Mutating a nanobody against a Sphingomonadaceae PH domain-containing protein

The target, a PH domain-containing protein from Sphingomonadaceae: MASDLFTFICEYEGGTYVSQVLAIDHEKALVEWATLLRKEQPIEGASDHIAQAACDELYSHIVPLTGLTGVWCWSATVMDELALVNIVRSAQPS

The starting nanobody, numbered sequentially rather than by an antibody scheme: QVQLVESGGGLVQAGGSLRLSCAASGSIAGAFRMGWYRQAPGKQRELVAAIDMEDYIPYADSVKGRFTLSRDNAKNTVYLQMNSLKPEDTAVYYCNVELPRAYWGQGTQVTVSS

Computed backbone of the complex, before any changes:
């Protein structure tokens, strides 16, 4: 199965955190991003909580942005603050 | 800035019904997600039900079939209809709106007696 490159742009408590994962689709990309968060801990104090939400069925719906192709939004309220994530299917180097 | 005010909580017998309301001081039409959390004594706050921008409404397994979330954008209000209430539903219920900050109400107590 072919993988695509996905860029995650996460806003949390005034910080912006950008990372990339490879996955077969945007739903699997969210799970891969959760794994990356747990491993790299880029968001001090919140990475594990955001990763837990990203794998929680109650937060599993990823909203395509109206009028755009290859761009989605995912959000969760984590430790009383909003984690707002834009997910972009990125061009891969040939 | 948006303020959220919950109402409709109270004491009810098991099997009864309550309807919670969350009135917002401003428009909620552009919210990424809005809904209800609850926190029982000694437990962490948990998501009960929420509605997103595509009107997708996931419910916690413990409330499926008994609770119905709805919204009225013209009144800037989110509702939670709670039917067939059980003692396990006893908690403080909090309204939450993601706009693009997280906004919370002060909570409304729901107590279900056996």
């Amino acid at each position: 199965m072919a993988s695509d490159l996905f860029t995650f742009i996460c806003e949390y408590e005034g910080g912006t955190y950008v990372s990339q994962v490879l996955a077969i689709d945007h739903e699997k990309a969210l799970v891969e991003w959760a794994t990356l968060l747990r491993k790299e801990q880029p968001i001090e104090g919140a990475s594990d909580h955001i990763a837990q939400a990203a794998c929680d069925e109650l937060y599993s719906h990823i909203v395509p942005l109206t009028g755009l192709t290859g761009v989605w939004c995912w959000s969760a309220t984590v430790m009383d603050e909003l984690a707002l994530v834009n997910i972009v299917r990125s061009a891969q180097p040939s | 800035q948006v303020q959220l005010v919950e109402s409709g909580g109270g004491l009810v017998q098991a099997g009864g019904s309550l309807r919670l309301s969350c009135a917002a001081s401003g428009s909620i039409a552009g919210a990424f997600r809005m809904g209800w959390y609850r926190q029982a004594p000694g437990k962490q706050r948990e998501l009960v039900a929420a509605i997103d921008m595509e009107d997708y409404i996931p419910y916690a397994d413990s409330v499926k079939g008994r609770f119905t979330l709805s919204r009225d954008n013209a009144k800037n209000t989110v509702y939670l209809q709670m039917n067939s209430l059980k003692p396990e539903d006893t908690a403080v219920y909090y309204c939450n709106v993601e706009l693009p900050r997280a906004y919370w109400g002060q909570g409304t107590q729901v107590t279900v007696s056996s």

The site combined target strand residues, including C73, S75, T77, L82 and L84, with loop residues such as L58, Y59, H61, V63 and D80. All structures and binding effects here were inferred by computation, and none was observed. Each candidate was made from, and compared with, the best design so far, called the reference. Mutations always refer to the nanobody.

The first candidate combined F32L in CDR1 with E98A in CDR3. F32 had rested against target C73 and L84, while E98 hydrogen-bonded to target S75 and T77 and touched L82. This pair was expected to be a much weaker binder, and could not be placed reliably on the target. Alanine cannot make glutamate's side-chain hydrogen bonds, although losing the aromatic ring may also have mattered.

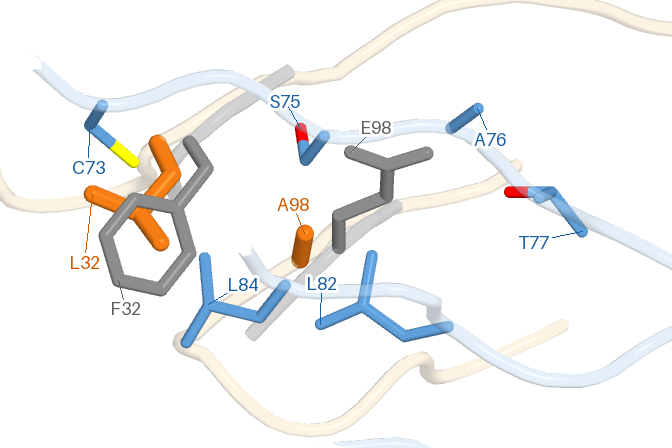
E98A and F32L near target C73, S75, T77 and L84, with old side chains gray, new ones orange and target residues blue. Each close-up shows one of several predicted models, with close polar atoms joined by dashes; a bond that most other predictions lack is treated as absent in the text.

Next came D52V and M53Y in CDR2, with R101L in CDR3. D52 had hydrogen-bonded to target H61 and leaned on V63; M53 only grazed target V63, and R101 target L82. A far weaker binder was predicted, with no dependable binding arrangement. Replacing a small polar residue and enlarging its neighbour may have spoiled the fit of CDR2.

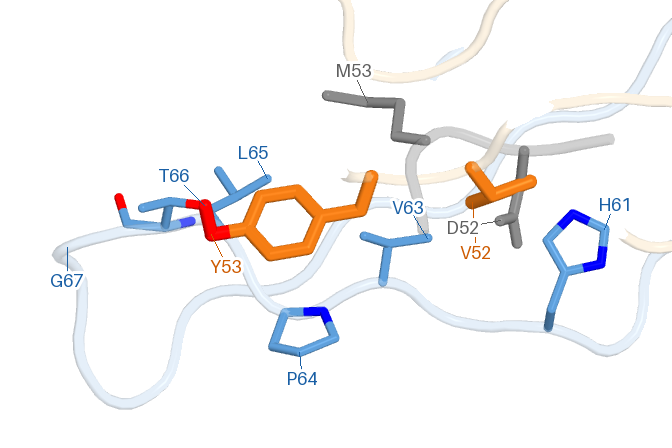
M53Y and D52V beside target H61, V63 and P64.

F32W, Y56H and Y59G altered the ring against target C73 and L84, a CDR2 tyrosine against target H61, and the nanobody's own Y59, which brushed target L58. The candidate was expected to bind far more weakly, and its placement was uncertain. Tryptophan may have been too large, or glycine may have loosened the nanobody's structure.

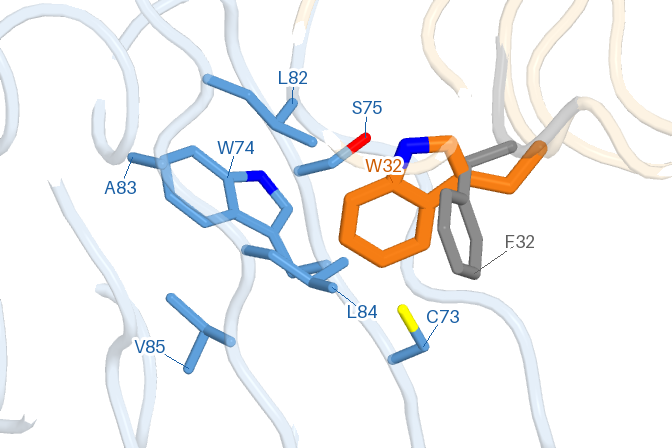
F32W, laid onto the earlier design's pose, near target C73, S75 and L84.

F32H with E98A again changed the residues facing target C73 and L84 and target S75 and T77. The expectation was a much weaker binder, without a trustworthy pose. Histidine is more polar than a hydrophobic patch usually favors, but the shared E98A could explain both this result and the first.

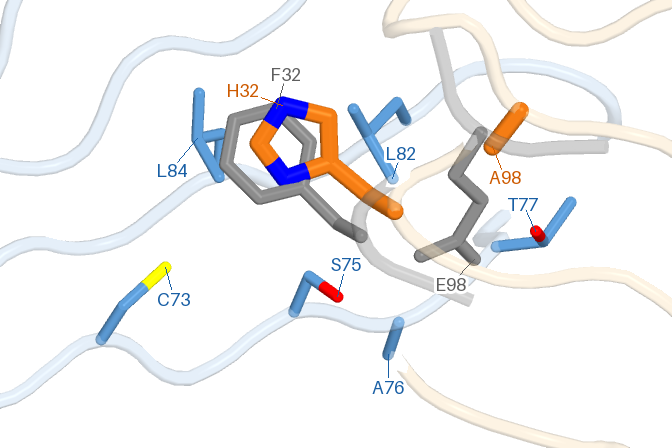
E98A and F32H near target C73, S75, T77 and L84.

P100L replaced a CDR3 proline at the fringe of target L82 and L84. It was expected to be a stronger binder and became the reference. Leucine only skimmed L82, so contacts did not explain the gain; removing proline's backbone constraint may have helped the loop settle.

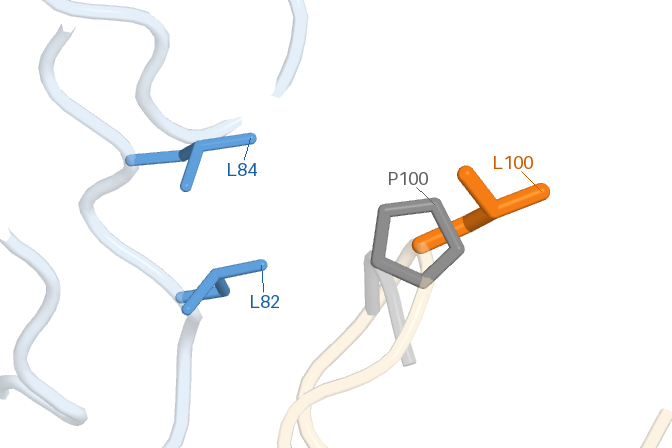
P100L beside target L82 and L84.

E98L tested the glutamate alone, which in this reference hydrogen-bonded to target S75 and T77 and lay against A76 and L82. A weaker binder was predicted. Leucine touched A76, T77 and L82 but lost the hydrogen bonds. Elsewhere, nanobody Y37 gained a bond to target T77 and M53 reached target C73, while A102 left target L82. Nonpolar contact apparently could not replace a partner for the serine and threonine hydroxyls.

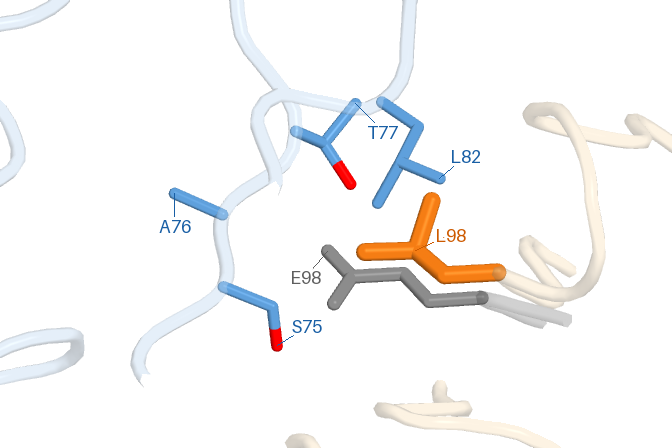
E98L against target S75, A76, T77 and L82.

D52N, Y56I and L100H changed both the hydrogen bond and the ring contact to target H61, plus the slight contact with target L82. This candidate was expected to bind about as well as the reference, which stayed in place. N52 only brushed H61 and V63, I56 still met H61, and H100 remained peripheral. The D52 bond therefore seemed dispensable in this combination.

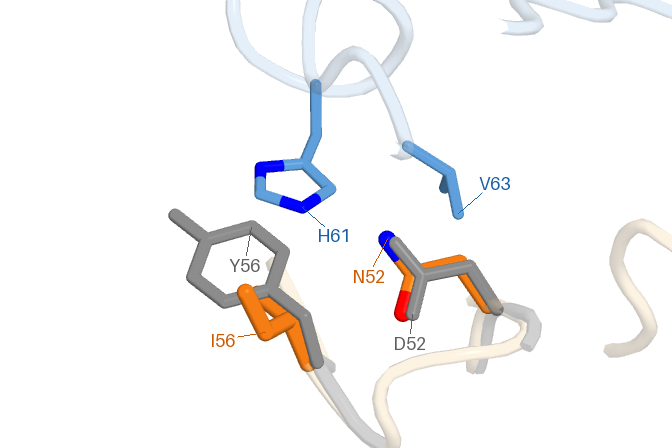
D52N and Y56I beside target H61 and V63.

F32M, E98D and L99F involved the ring on target C73 and L84, the glutamate bonded to target S75 and T77, and a leucine just reaching target L82. Predicted binding fell sharply. M32 kept only C73, D98 bonded to T77 but no longer S75, and F99 made glancing contacts. Nanobody N96 also lost a hydrogen bond to target T77. Aspartate preserved the charge but probably lacked the reach.

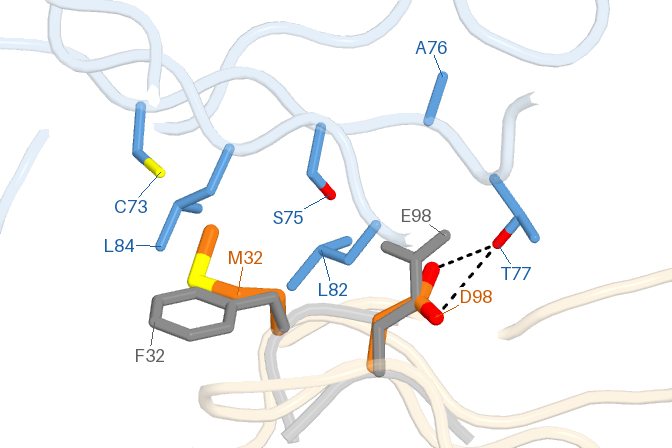
E98D and F32M near target C73, S75, T77 and L84.

D52Q and P58M lengthened two CDR2 residues, one bonded to target H61 and touching V63, the other resting on target L58. The result was expected to be a much weaker binder. Q52 touched H61 without a hydrogen bond, and M58 stayed on L58. Nanobody E54 lost its bond to target H61 and contact with V63, and N96 its bond to target T77, suggesting that the longer side chains shifted the interface.

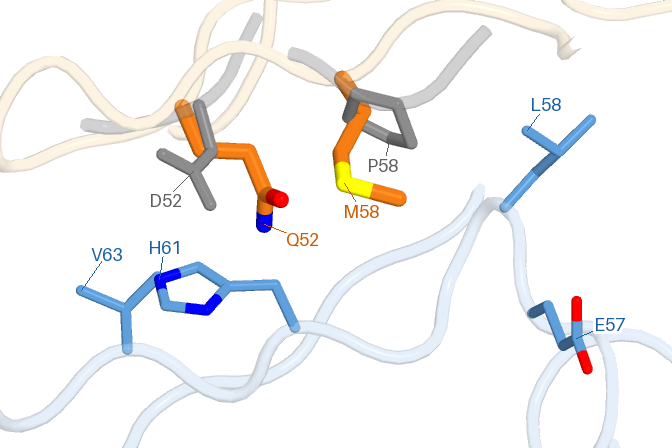
D52Q and P58M near target L58, H61 and V63.

M34A, P58S and E98A shrank a CDR1 residue with no lasting target contact, the proline on target L58, and the glutamate bonded to target S75 and T77. A far weaker binder was expected, and no reliable complex emerged. Beyond the loss of glutamate, alanine at 34 may have left a cavity, since this position usually points into the nanobody's core.

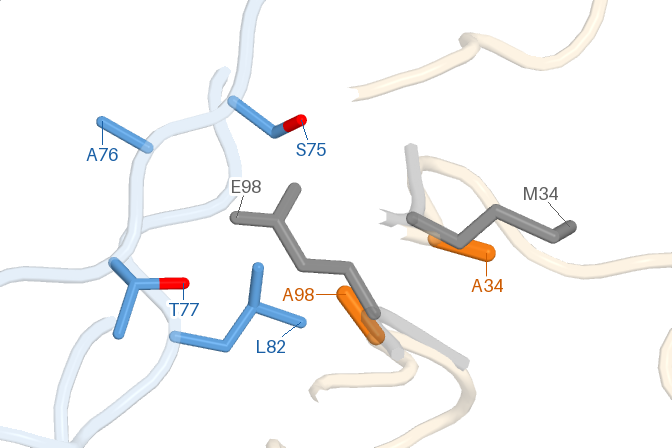
E98A and M34A, with target S75, A76, T77 and L82.

E54F replaced a CDR2 glutamate that hydrogen-bonded to target H61 and lay against H61, V63 and P64. This single mutation was expected to make a much weaker binder. Phenylalanine touched the same residues without the hydrogen bond. The lost bond may have contributed, or a bulky ring may have sat poorly against this loop.

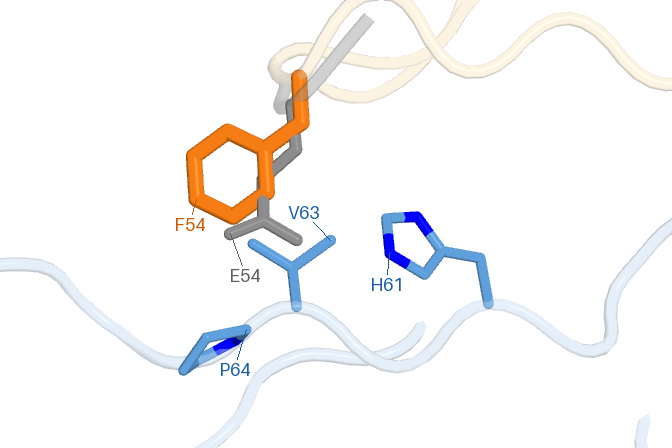
E54F against target H61, V63 and P64.

F32Y, E98A and L100R revisited the contacts with target C73 and L84, with S75 and T77, and with the edge of L82. The candidate was expected to be a weaker binder, though by less than the earlier E98A candidates. Y32 kept both contacts, A98 retained only L82, and R100 stayed marginal. Nanobody R33 gained contact with target S75, while A102 lost target L82. The missing glutamate bonds were the likeliest cost.

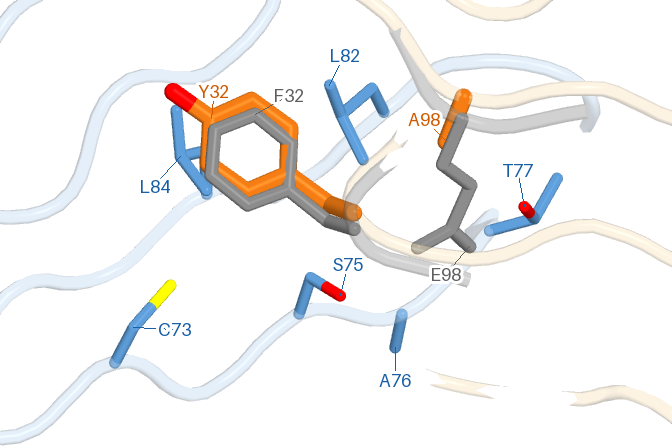
E98A and F32Y near target C73, S75, T77 and L84.

R33S removed a CDR1 arginine that lay against target Y59 and hydrogen-bonded to the backbone of target S75. It came with Y59V and L99Y, at positions lightly touching target L58 and L82. Much weaker binding was predicted, with the pose unresolved. Serine was probably too short to do arginine's job, though its effect was not isolated.

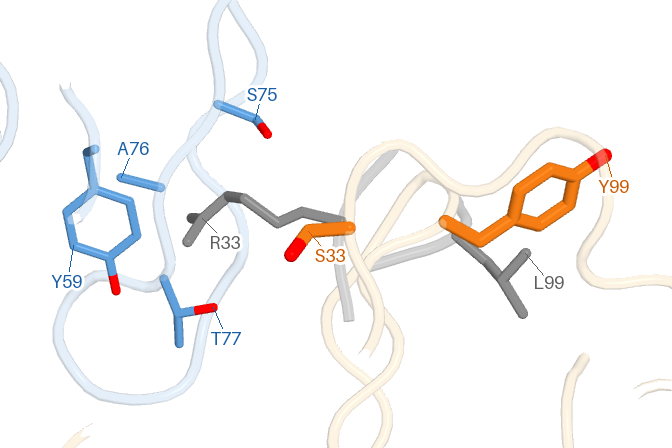
R33S and L99Y near target Y59, S75 and T77.

D52L, E54G and L100R replaced both acidic residues bonded to target H61, along with the leucine near target L82. Together they were expected to give a far weaker binder, whose position on the target remained unclear. As with D52V, a nonpolar side chain at 52 may have been unsuitable, or losing both histidine partners may have been too much.

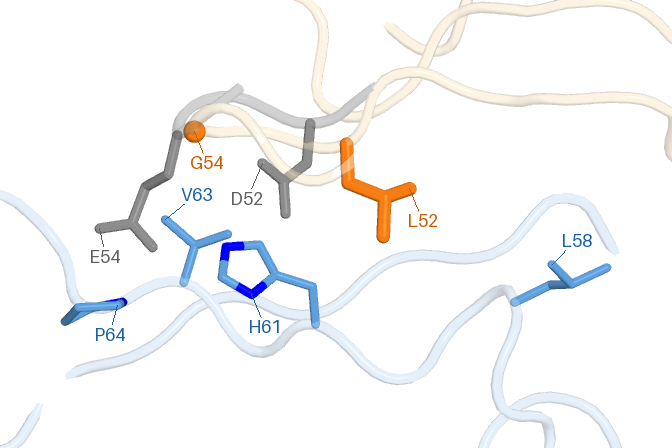
D52L and E54G near target H61, V63 and P64.

F32Y and E54G added a hydroxyl to the ring on target C73 and L84 and removed the side chain contacting target H61, V63 and P64. This candidate was expected to be a stronger binder, and both mutations entered the reference. Y32 kept the same partners, while G54 merely brushed V63. Contacts did not explain the gain, though glycine may have eased the CDR2 turn. The E54 hydrogen bond was evidently not essential, making bulk the likelier problem with E54F.

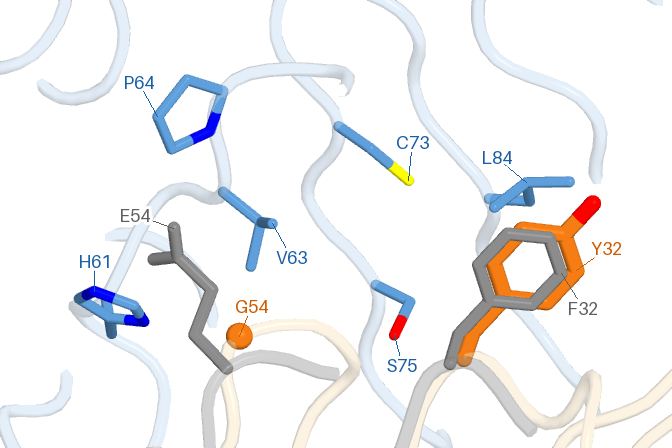
F32Y and E54G near target H61, V63, C73 and L84.

M34L, P58A and L100E changed the methionine with no steady contact, the proline on target L58, and the leucine skimming target L82. A stronger binder was predicted, and all three were carried forward. Their own contacts were unchanged, but nanobody M53 now met target C73. A subtle repositioning of the loops was plausible, with no single mutation identifiable as the cause.

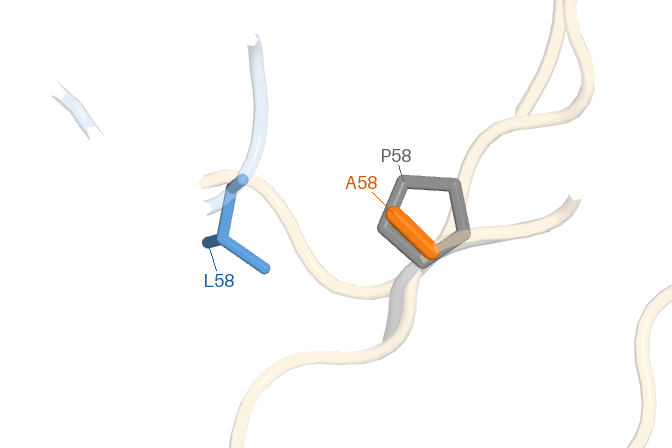
P58A beside target L58.

Y32F and E100L restored earlier residues at the positions touching target C73 and L84 and grazing target L82. The candidate was expected to be a weaker binder, so the reference stood. Unchanged contacts offered no explanation. The result favored Y32 and E100 as a pair, without separating them.

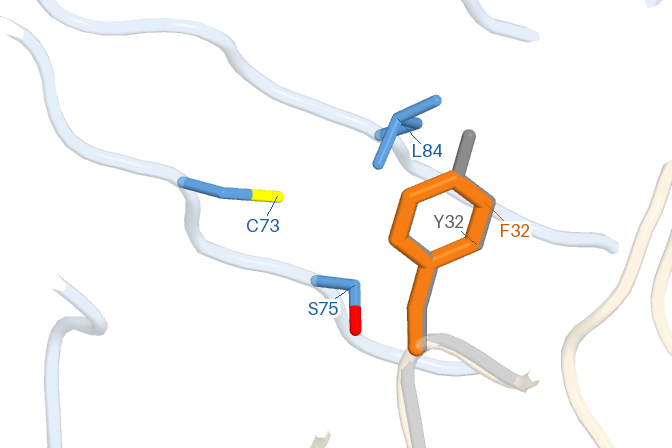
Y32F near target C73, S75 and L84.

The best design carried F32Y, M34L, E54G, P58A and P100E. It had a confidently modelled interface and was expected to be a far stronger binder than the start.

Its sequence: QVQLVESGGGLVQAGGSLRLSCAASGSIAGAYRLGWYRQAPGKQRELVAAIDMGDYIAYADSVKGRFTLSRDNAKNTVYLQMNSLKPEDTAVYYCNVELERAYWGQGTQVTVSS

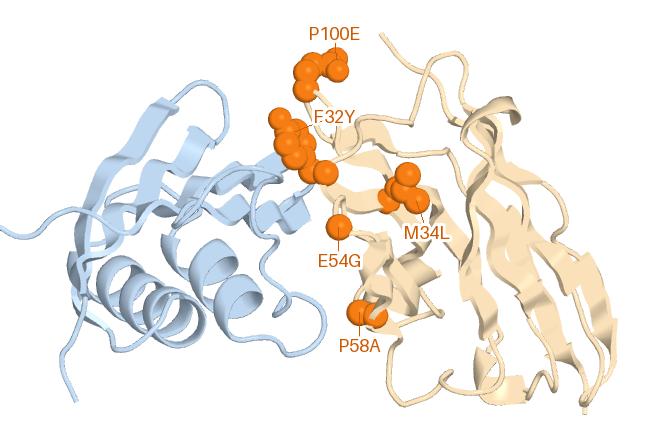
The whole final complex, with the target pale blue, the nanobody pale orange and side chains differing from the start as orange spheres.

For this target, the predictions favored glutamate at nanobody position 98, long and polar enough to bond to target S75 and T77, and tyrosine or phenylalanine at 32 against target C73 and L84. They favored keeping R33 against target Y59 and a small polar residue at 52 beside target H61. The best design also had glycine at 54, alanine at 58, leucine at 34 and glutamate at 100, each introduced only alongside other changes. Its framework contacts were never mutated: Y37 and L47 met target Y59, R45 formed a salt bridge with target D80, and W104 met target T77 and D80. The predictions argued against shortening E98 or making it nonpolar, against a bulky ring at 54 and, less certainly, against long or hydrophobic side chains at 52.